Reading antibody mutations against an EthD domain-containing protein

A phenylalanine on a short helix of the target, an EthD domain-containing protein from Sphingomonadaceae, sits among side chains from both chains of an antibody Fv. The structures and binding effects described here are model predictions, and experiments might show something different.

Target sequence: MARYKLVAFSNAAEGRDDDFNTWYDQQHLPDVCAIPGFISAERFVCAGEGPHKYMAIYEIETDDFEGMLAEFAKRPGTDLMPISDALDFTTAQVGFWQPAKK

Starting antibody: VH: QITLKESGPTLVKPTQTLTLTCTFSGFSLSELFVRVSWIRQPPGKALEWLASILYFDVKYNNPSLKSRLTVTKDTSKNQVVLTMTNMDPVDTATYYCARTEGLFMMVFIFEVWGQGTLVTVSS VL: DIQMTQSPSSLSTSVGDRVTITCRASQGVQNFFAWYQQKPGKAPKLLIYAASRLQSGVASRFSGSGSGTDFTFTISSLQPEDVATYFCQQFYNRTVTFGQGTKLEIK

Backbone model:
């Protein structure tokens, strides 16, 4: 199986950090990790300066990267992956990464 | 520069199938989080979203029209094709294709539009 | 199915006036909401997204506010080139609906 990482940068809506963190930890991380191929996740808070206060990194192992991307595209905003209004969607950034060595 | 252009027949008879092509430049559907959508506007009426297609054939269709719509893509030609079956005079509208660039997959904002093509359905 | 109702349906006012258009959603859509301008014979142009964020290249006299079900679009000082129809749009929960439009004219 090939290895990937999903790196997600995000901010909470103004004044909503407690709600954001509760939703992220209790609902969102488990929902993302329920996508086939996702193994584990860890969350971080920005230690310095930058445009994002929060970061999550997910470990992925799959032989069906396209199918995994399709599920990642379909689930947000459904019962499988509810999205909190404490998330500022306008600044959220996600990216998929693979090992630099082939 | 990002551009989109709709092409296809301007006159269709009732019960026929409409096929429209959106040809675009300045981006590719192989780019993650980029979408091409079809929206129509009957003369003097509100816009109606029809369908969207993303990378790897991920698709969303307007539920009220789902059985009549097919959206396909040809990434190498920078084209998206809308097929709509069983056309009726009420389907007379200007048909647009539009691009969305969104950080989040559930964002459906139509940032860049084609010029549109009027399709008339009549005997 | 989320219905979007705009008010007024048409409006005639003078250059320099403040213009206010409202849009009501039949259920809460958070800030998954946008405003468009459409001139006769042209495709719509995105003005405002996320209810209040100005799209790049759009004049600062345009603004938006609201969340949930009640949204307001404002032109602070009407210009001759602002004659158009204005549409609201929601994109909540993987659905897309547009308002019926507000036709803006100059006296």
């Amino acid at each position: 199986m090939a290895r990937y990482k999903l790196v997600a940068f995000s901010n909470a809506a103004e004044g909503r950090d407690d709600d954001f963190n509760t939703w992220y930890d209790q609902q969102h991380l488990p929902d993302v990790c329920a996508i086939p191929g996702f193994i584990s996740a860890e969350r971080f808070v920005c230690a310095g300066e930058g445009p994002h206060k929060y970061m999550a990194i997910y470990e992925i192992e799959t032989d069906d990267f396209e199918g995994m991307l399709a599920e990642f595209a379909k689930r947000p905003g459904t019962d499988l992956m509810p999205i909190s209004d404490a998330l500022d969607f306008t600044t959220a950034q996600v990216g998929f990464w693979q090992p630099a060595k082939k | 520069q990002i551009t989109l252009k709709e092409s296809g027949p301007t006159l269709v008879k009732p019960t026929q199938t409409l096929t429209l092509t959106c040809t675009f430049s300045g981006f590719s559907l192989s780019e993650l989080f980029v979408r091409v959508s079809w929206i129509r506007q009957p003369p003097g009426k509100a816009l109606e979203w029809l369908a969207s297609i993303l990378y790897f054939d991920v698709k969303y269709n307007n539920p009220s029209l789902k059985s009549r719509l097919t959206v396909t893509k040809d990434t190498s030609k920078n084209q998206v094709v809308l097929t709509m079956t069983n056309m009726d005079p009420v389907d007379t509208a200007t048909y647009y294709c539009a691009r969305t660039e969104g950080l989040f997959m559930m964002v459906f904002i139509f940032e860049v539009w084609g010029q549109g093509t009027l399709v008339t359905v009549s005997s | 199915d989320i219905q979007m109702t705009q008010s007024p349906s048409s409006l005639s006012t003078s250059v320099g006036d403040r213009v206010t258009i409202t849009c009501r959603a039949s259920q809460g859509v958070q800030n998954f909401f946008a405003w468009y301008q459409q001139k006769p014979g042209k495709a719509p142009k995105l003005l405002i997204y996320a209810a209040s964020r100005l799209q790049s290249g759009v004049a600062s006299r345009f603004s938006g506010s609201g969340s949930g079900t009640d949204f307001t679009f404002t032109i602070s000082s009407l210009q001759p080139e602002d004659v158009a129809t204005y549409f609201c749009q929601q994109f909540y929960n993987r659905t897309v609906t547009f308002g019926q439009g507000t036709k803006l004219e100059i006296k």

Residues are numbered sequentially along each chain, not by an antibody convention. The phenylalanine is target F89, surrounded at the start by heavy-chain V107 and light-chain N31, F32, A50 and F91. Elsewhere, the antibody's CDR-H2 loop lies against the target helix carrying L69, A70 and A73, while CDR-H3 reaches the target loop carrying P76 and I83. Each mutant is made from the best design so far and compared with it.

1. Light-chain N93F, in CDR-L3, leaves predicted binding essentially unchanged. The asparagine only grazes target G77, whereas the phenylalanine rests against both G77 and I83. A larger hydrophobic side chain evidently fits here, but added contact does not automatically bring an advantage. The starting antibody remains the best design so far.

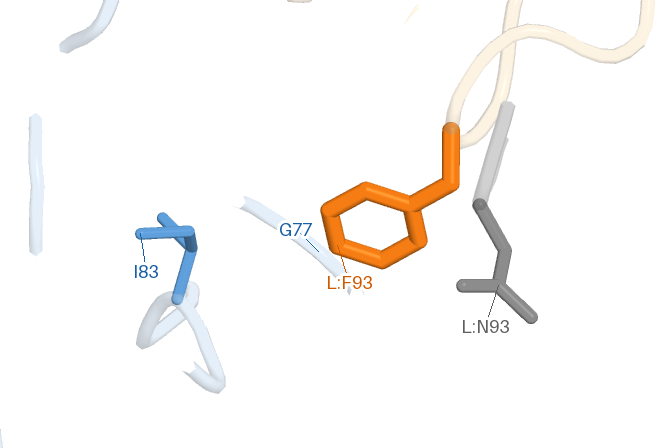
Light-chain N93F beside target G77 and I83, with the old side chain in gray, the new one in orange and target residues in blue. Only one of the repeated predictions is pictured each time, with dashes for its possible hydrogen bonds; only those that persist from model to model count as bonds in the text.

2. Heavy-chain M105K, in CDR-H3, ranks far worse. The methionine lightly brushes target F72 and A73, and the lysine mutant cannot be placed on the target with confidence. One plausible reason is the cost of bringing a charge out of water toward nonpolar side chains, though there are no reliable new contacts to confirm it. The methionine stays.

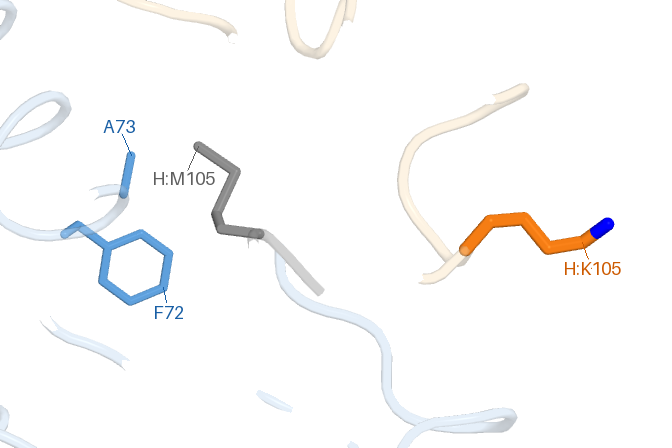
Heavy-chain M105K, superimposed on the earlier design's pose, with target F72 and A73.

3. With heavy-chain L32K, in CDR-H1, predicted binding is weaker. The leucine just reaches target L69 and F96, and with lysine the arrangement of the complex becomes uncertain. Both target residues are hydrophobic, which suggests that even the margin of this patch is a poor place for a charge. The mutation is dropped.

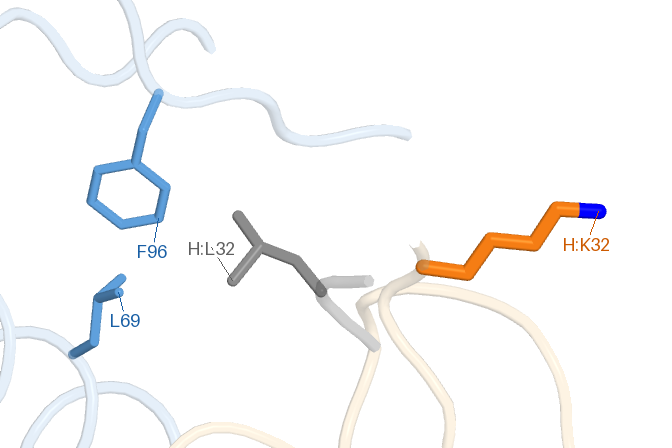
Heavy-chain L32K, overlaid on the earlier design's pose, near target L69 and F96.

4. The light-chain R94Q mutant is predicted to bind more tightly. Arginine at this CDR-L3 position hydrogen-bonds to the backbone of target K74. Glutamine keeps that bond, adds another to the backbone of target P76 and lies against T78, although heavy-chain L103 loses contact with target A92 and Q93. The shorter, neutral amide, which can both donate and accept hydrogen bonds, probably matches this stretch of backbone better. R94Q is carried forward.

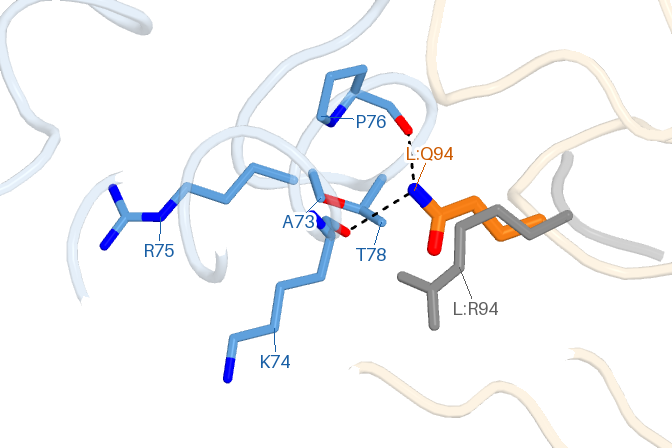
Light-chain R94Q with target A73, K74, R75, P76 and T78.

5. Light-chain R53S, in CDR-L2, ranks about the same. Arginine forms a salt bridge with target D88 and a hydrogen bond with T90, while serine only skims T90. Meanwhile, heavy-chain L32 settles against target L69 and F96, and heavy-chain L103 against target A92. These gains may offset the loss, or the salt bridge may be worth little, as is common where water competes for the charges. The best design so far keeps its arginine.

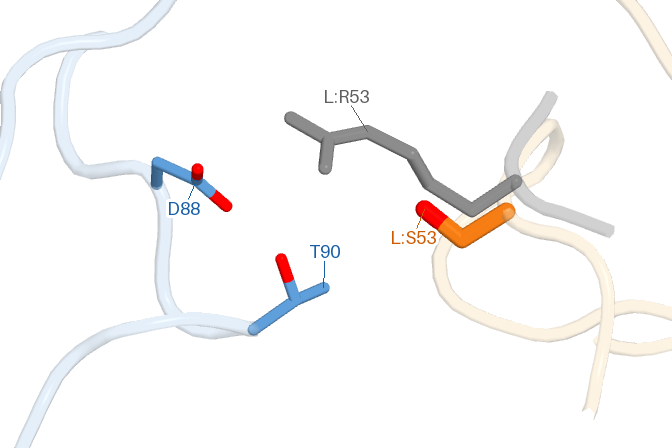
Light-chain R53S next to target D88 and T90.

6. Predicted binding is reduced by heavy-chain M106Q, in CDR-H3. Methionine lies against target P76 and I83, but glutamine retains only P76, and a new contact between heavy-chain L32 and target F96 does not make up the difference. The two side chains are similar in length, so the likely problem is a polar amide facing a nonpolar surface. The mutation is not kept.

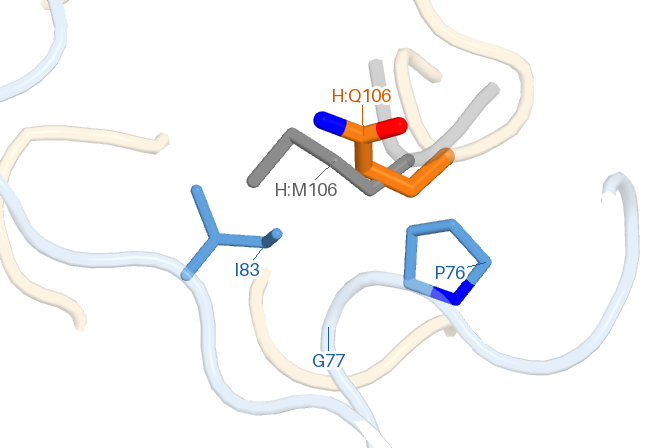
Heavy-chain M106Q with target P76, G77 and I83.

7. The light-chain F91L mutant is predicted to bind more weakly. This CDR-L3 phenylalanine presses against target F89, whereas leucine makes no lasting contact with the target. Heavy-chain L103 does regain target Q93. Hydrophobic character alone seems insufficient at light-chain position 91, where the ring's reach and flat face probably matter, and the phenylalanine is retained.

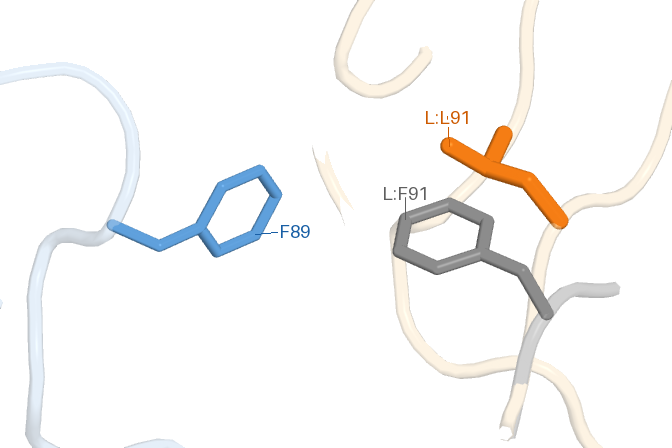
Light-chain F91L beside target F89.

8. Light-chain A50V, in CDR-L2, makes predicted binding much weaker. Alanine sits directly against target F89, and the valine mutant has no reliably predicted placement. Valine branches close to the backbone, so it may crowd a space that only has room for a methyl group, although no clash is established. The alanine stays.

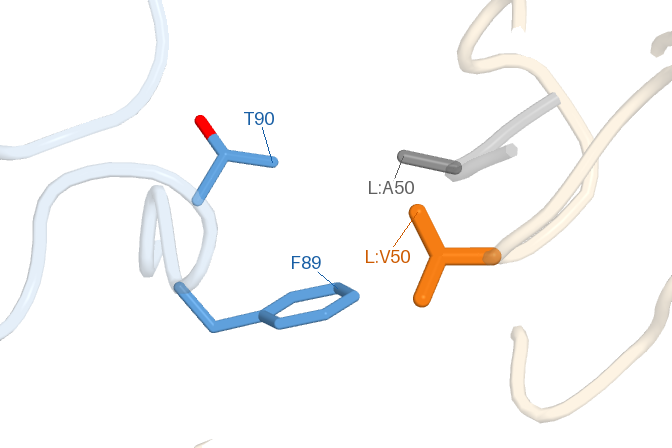
Light-chain A50V near target F89 and T90.

9. Heavy-chain T100D, in CDR-H3, improves predicted binding. Neither threonine nor aspartate touches the target consistently, so the contact changes all lie elsewhere. Heavy-chain F104 gains target V94, heavy-chain M106 gains target F89, and light-chain Q94 forms a hydrogen bond to the backbone of target A73, while heavy-chain F33 loses target F72. The aspartate may act indirectly, adjusting how CDR-H3 is held at its base. T100D joins R94Q in the best design so far.

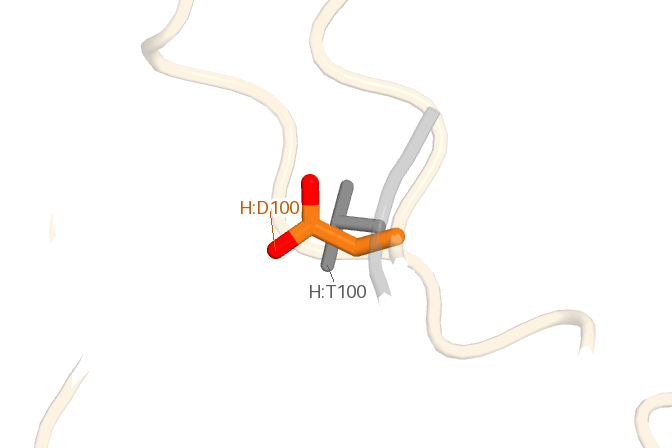
Heavy-chain T100D, with no target residue near enough to be drawn.

10. The double mutant heavy-chain F33D/light-chain N93D ranks worse. In CDR-H1, the phenylalanine lies against target V94 and F96, and aspartate gives up both. Light-chain position 93 stays on the fringe, grazing target G77 and T78 but no longer D79. Heavy-chain F104 and M106 also lose target A92 and F89, respectively. Removing a ring from a hydrophobic patch is a reasonable explanation, but neither mutation is tested alone. Both are discarded.

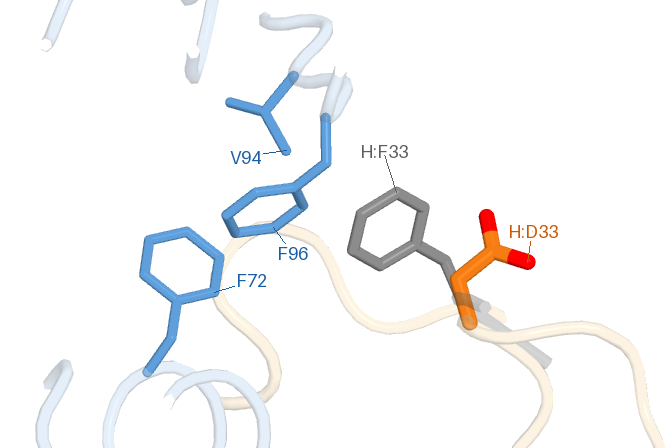
Heavy-chain F33D with target F72, V94 and F96.

11. Predicted binding is about unchanged with heavy-chain L29F, in CDR-H1. Neither side chain has a persistent contact with the target, which fits a hydrophobic exchange that the antibody absorbs away from the interface. The leucine is kept.

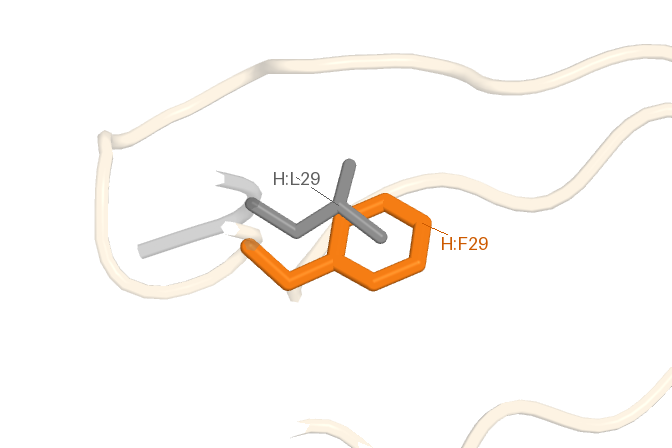
Heavy-chain L29F, with no target residue close enough to appear.

12. For heavy-chain Y60F/light-chain Q94D, predicted binding is weaker. In CDR-H2, removing the tyrosine hydroxyl costs a hydrogen bond to the backbone of target A73, leaving a ring against K74. The light-chain aspartate still touches target K74 and T78 but lacks glutamine's bonds to the A73 and P76 backbone. Heavy-chain F104 loses target L87, and heavy-chain M105 loses target F72 and A73. In return, heavy-chain F33 regains target F72, and light-chain N93 bonds to target G77, backbone to backbone. Neither new side chain can normally donate a hydrogen bond to a carbonyl, which may explain the result, but their shares cannot be separated. Neither is adopted.

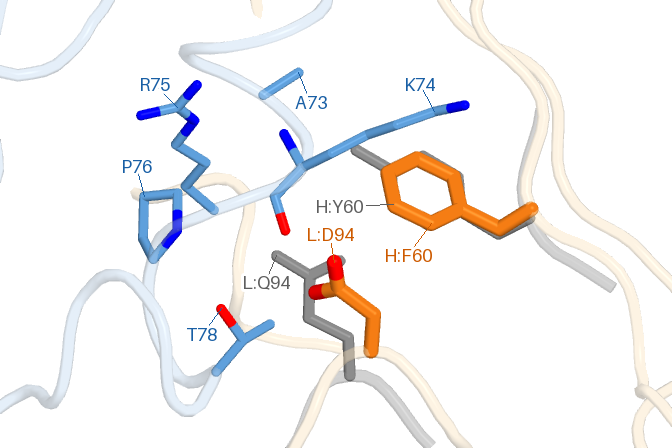
Heavy-chain Y60F/light-chain Q94D with target A73, K74, R75, P76 and T78.

13. Light-chain Q30Y, in CDR-L1, greatly reduces predicted binding. Glutamine hydrogen-bonds to the backbone of target I83 and rests against D85, while tyrosine keeps only the D85 contact. Tyrosine has a donor too, but its rigid ring probably cannot put the hydroxyl where the flexible glutamine puts its amide. The glutamine stays.

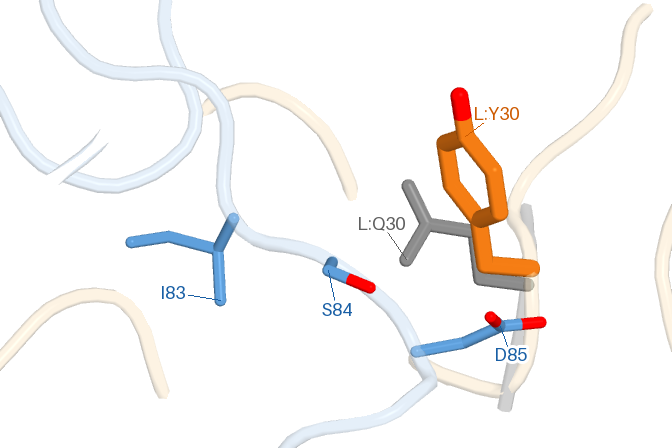
Light-chain Q30Y beside target I83, S84 and D85.

14. Heavy-chain V36L/light-chain R53K ranks better. At the CDR-H1 position, neither valine nor leucine has a stable contact with the target. In CDR-L2, lysine still leans on target T90 but gives up arginine's hydrogen bond to it and the salt bridge with D88. Heavy-chain F56 also loses target E66. These contacts do not explain the gain. Leucine might improve packing within the antibody, but neither mutation can be credited on its own. Both are carried forward.

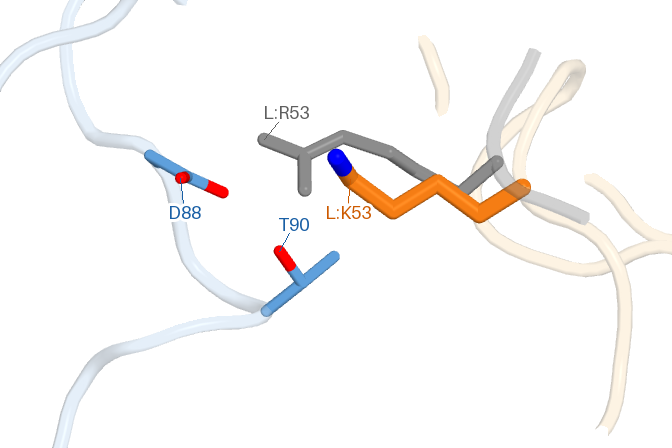
Light-chain R53K next to target D88 and T90.

15. The light-chain Q30N/N93L mutant is predicted to bind far more weakly. Asparagine keeps the contact with target D85 but loses the hydrogen bond to the I83 backbone. Leucine at position 93 brushes only target G77, where its predecessor also grazes T78 and D79, and heavy-chain F56 regains target E66. An amide one carbon shorter may fail to reach, which would agree with the loss of the same bond in Q30Y, though N93L could contribute. The pair is set aside.

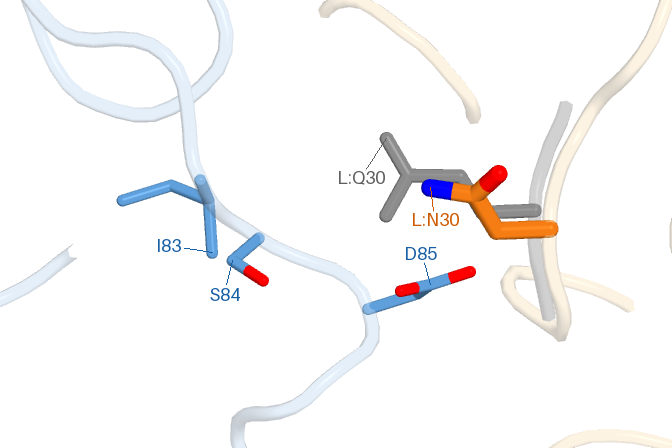
Light-chain Q30N with target I83, S84 and D85.

The best design overall is mutant 14, which carries heavy-chain V36L/T100D and light-chain R53K/R94Q. It ranks far better than the start, and its interface is predicted with confidence.

Final antibody: VH: QITLKESGPTLVKPTQTLTLTCTFSGFSLSELFVRLSWIRQPPGKALEWLASILYFDVKYNNPSLKSRLTVTKDTSKNQVVLTMTNMDPVDTATYYCARDEGLFMMVFIFEVWGQGTLVTVSS VL: DIQMTQSPSSLSTSVGDRVTITCRASQGVQNFFAWYQQKPGKAPKLLIYAASKLQSGVASRFSGSGSGTDFTFTISSLQPEDVATYFCQQFYNQTVTFGQGTKLEIK

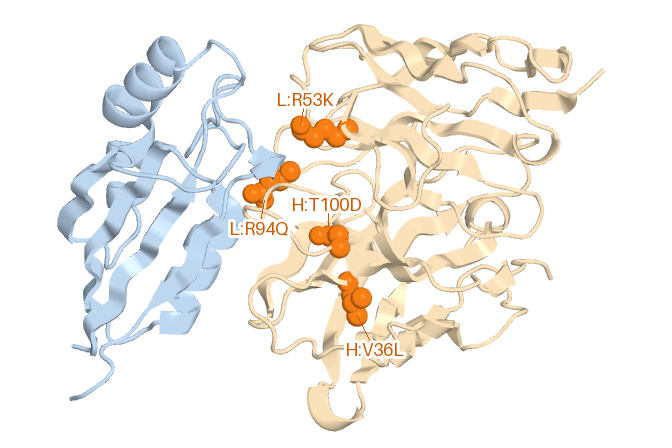
The whole final complex, with the target in pale blue, the antibody in pale orange and side chains that differ from the start as orange spheres.

Against this target, the predictions favor a snug, largely hydrophobic enclosure for target F89, including a small side chain at light-chain position 50 and an aromatic ring at 91, alongside light-chain F32 and heavy-chain V107. They also favor nonpolar side chains at heavy-chain positions 32, 105 and 106, and probably 33, facing target L69, F72, P76, I83 and V94. Heavy-chain F56, V58 and F104 extend this packing, though they are never varied.

The favored polar contacts are hydrogen bonds to the target's backbone, made by glutamines at light-chain positions 30 and 94 and, less certainly, tyrosine at heavy-chain position 60. The salt bridge to target D88 appears dispensable. Away from the interface, heavy-chain D100 is favored, while heavy-chain L36 is supported only together with light-chain K53. The predictions argue against putting charged or polar groups on the hydrophobic patches, adding bulk at light-chain position 50, and replacing a backbone-binding side chain with one that cannot reach or donate.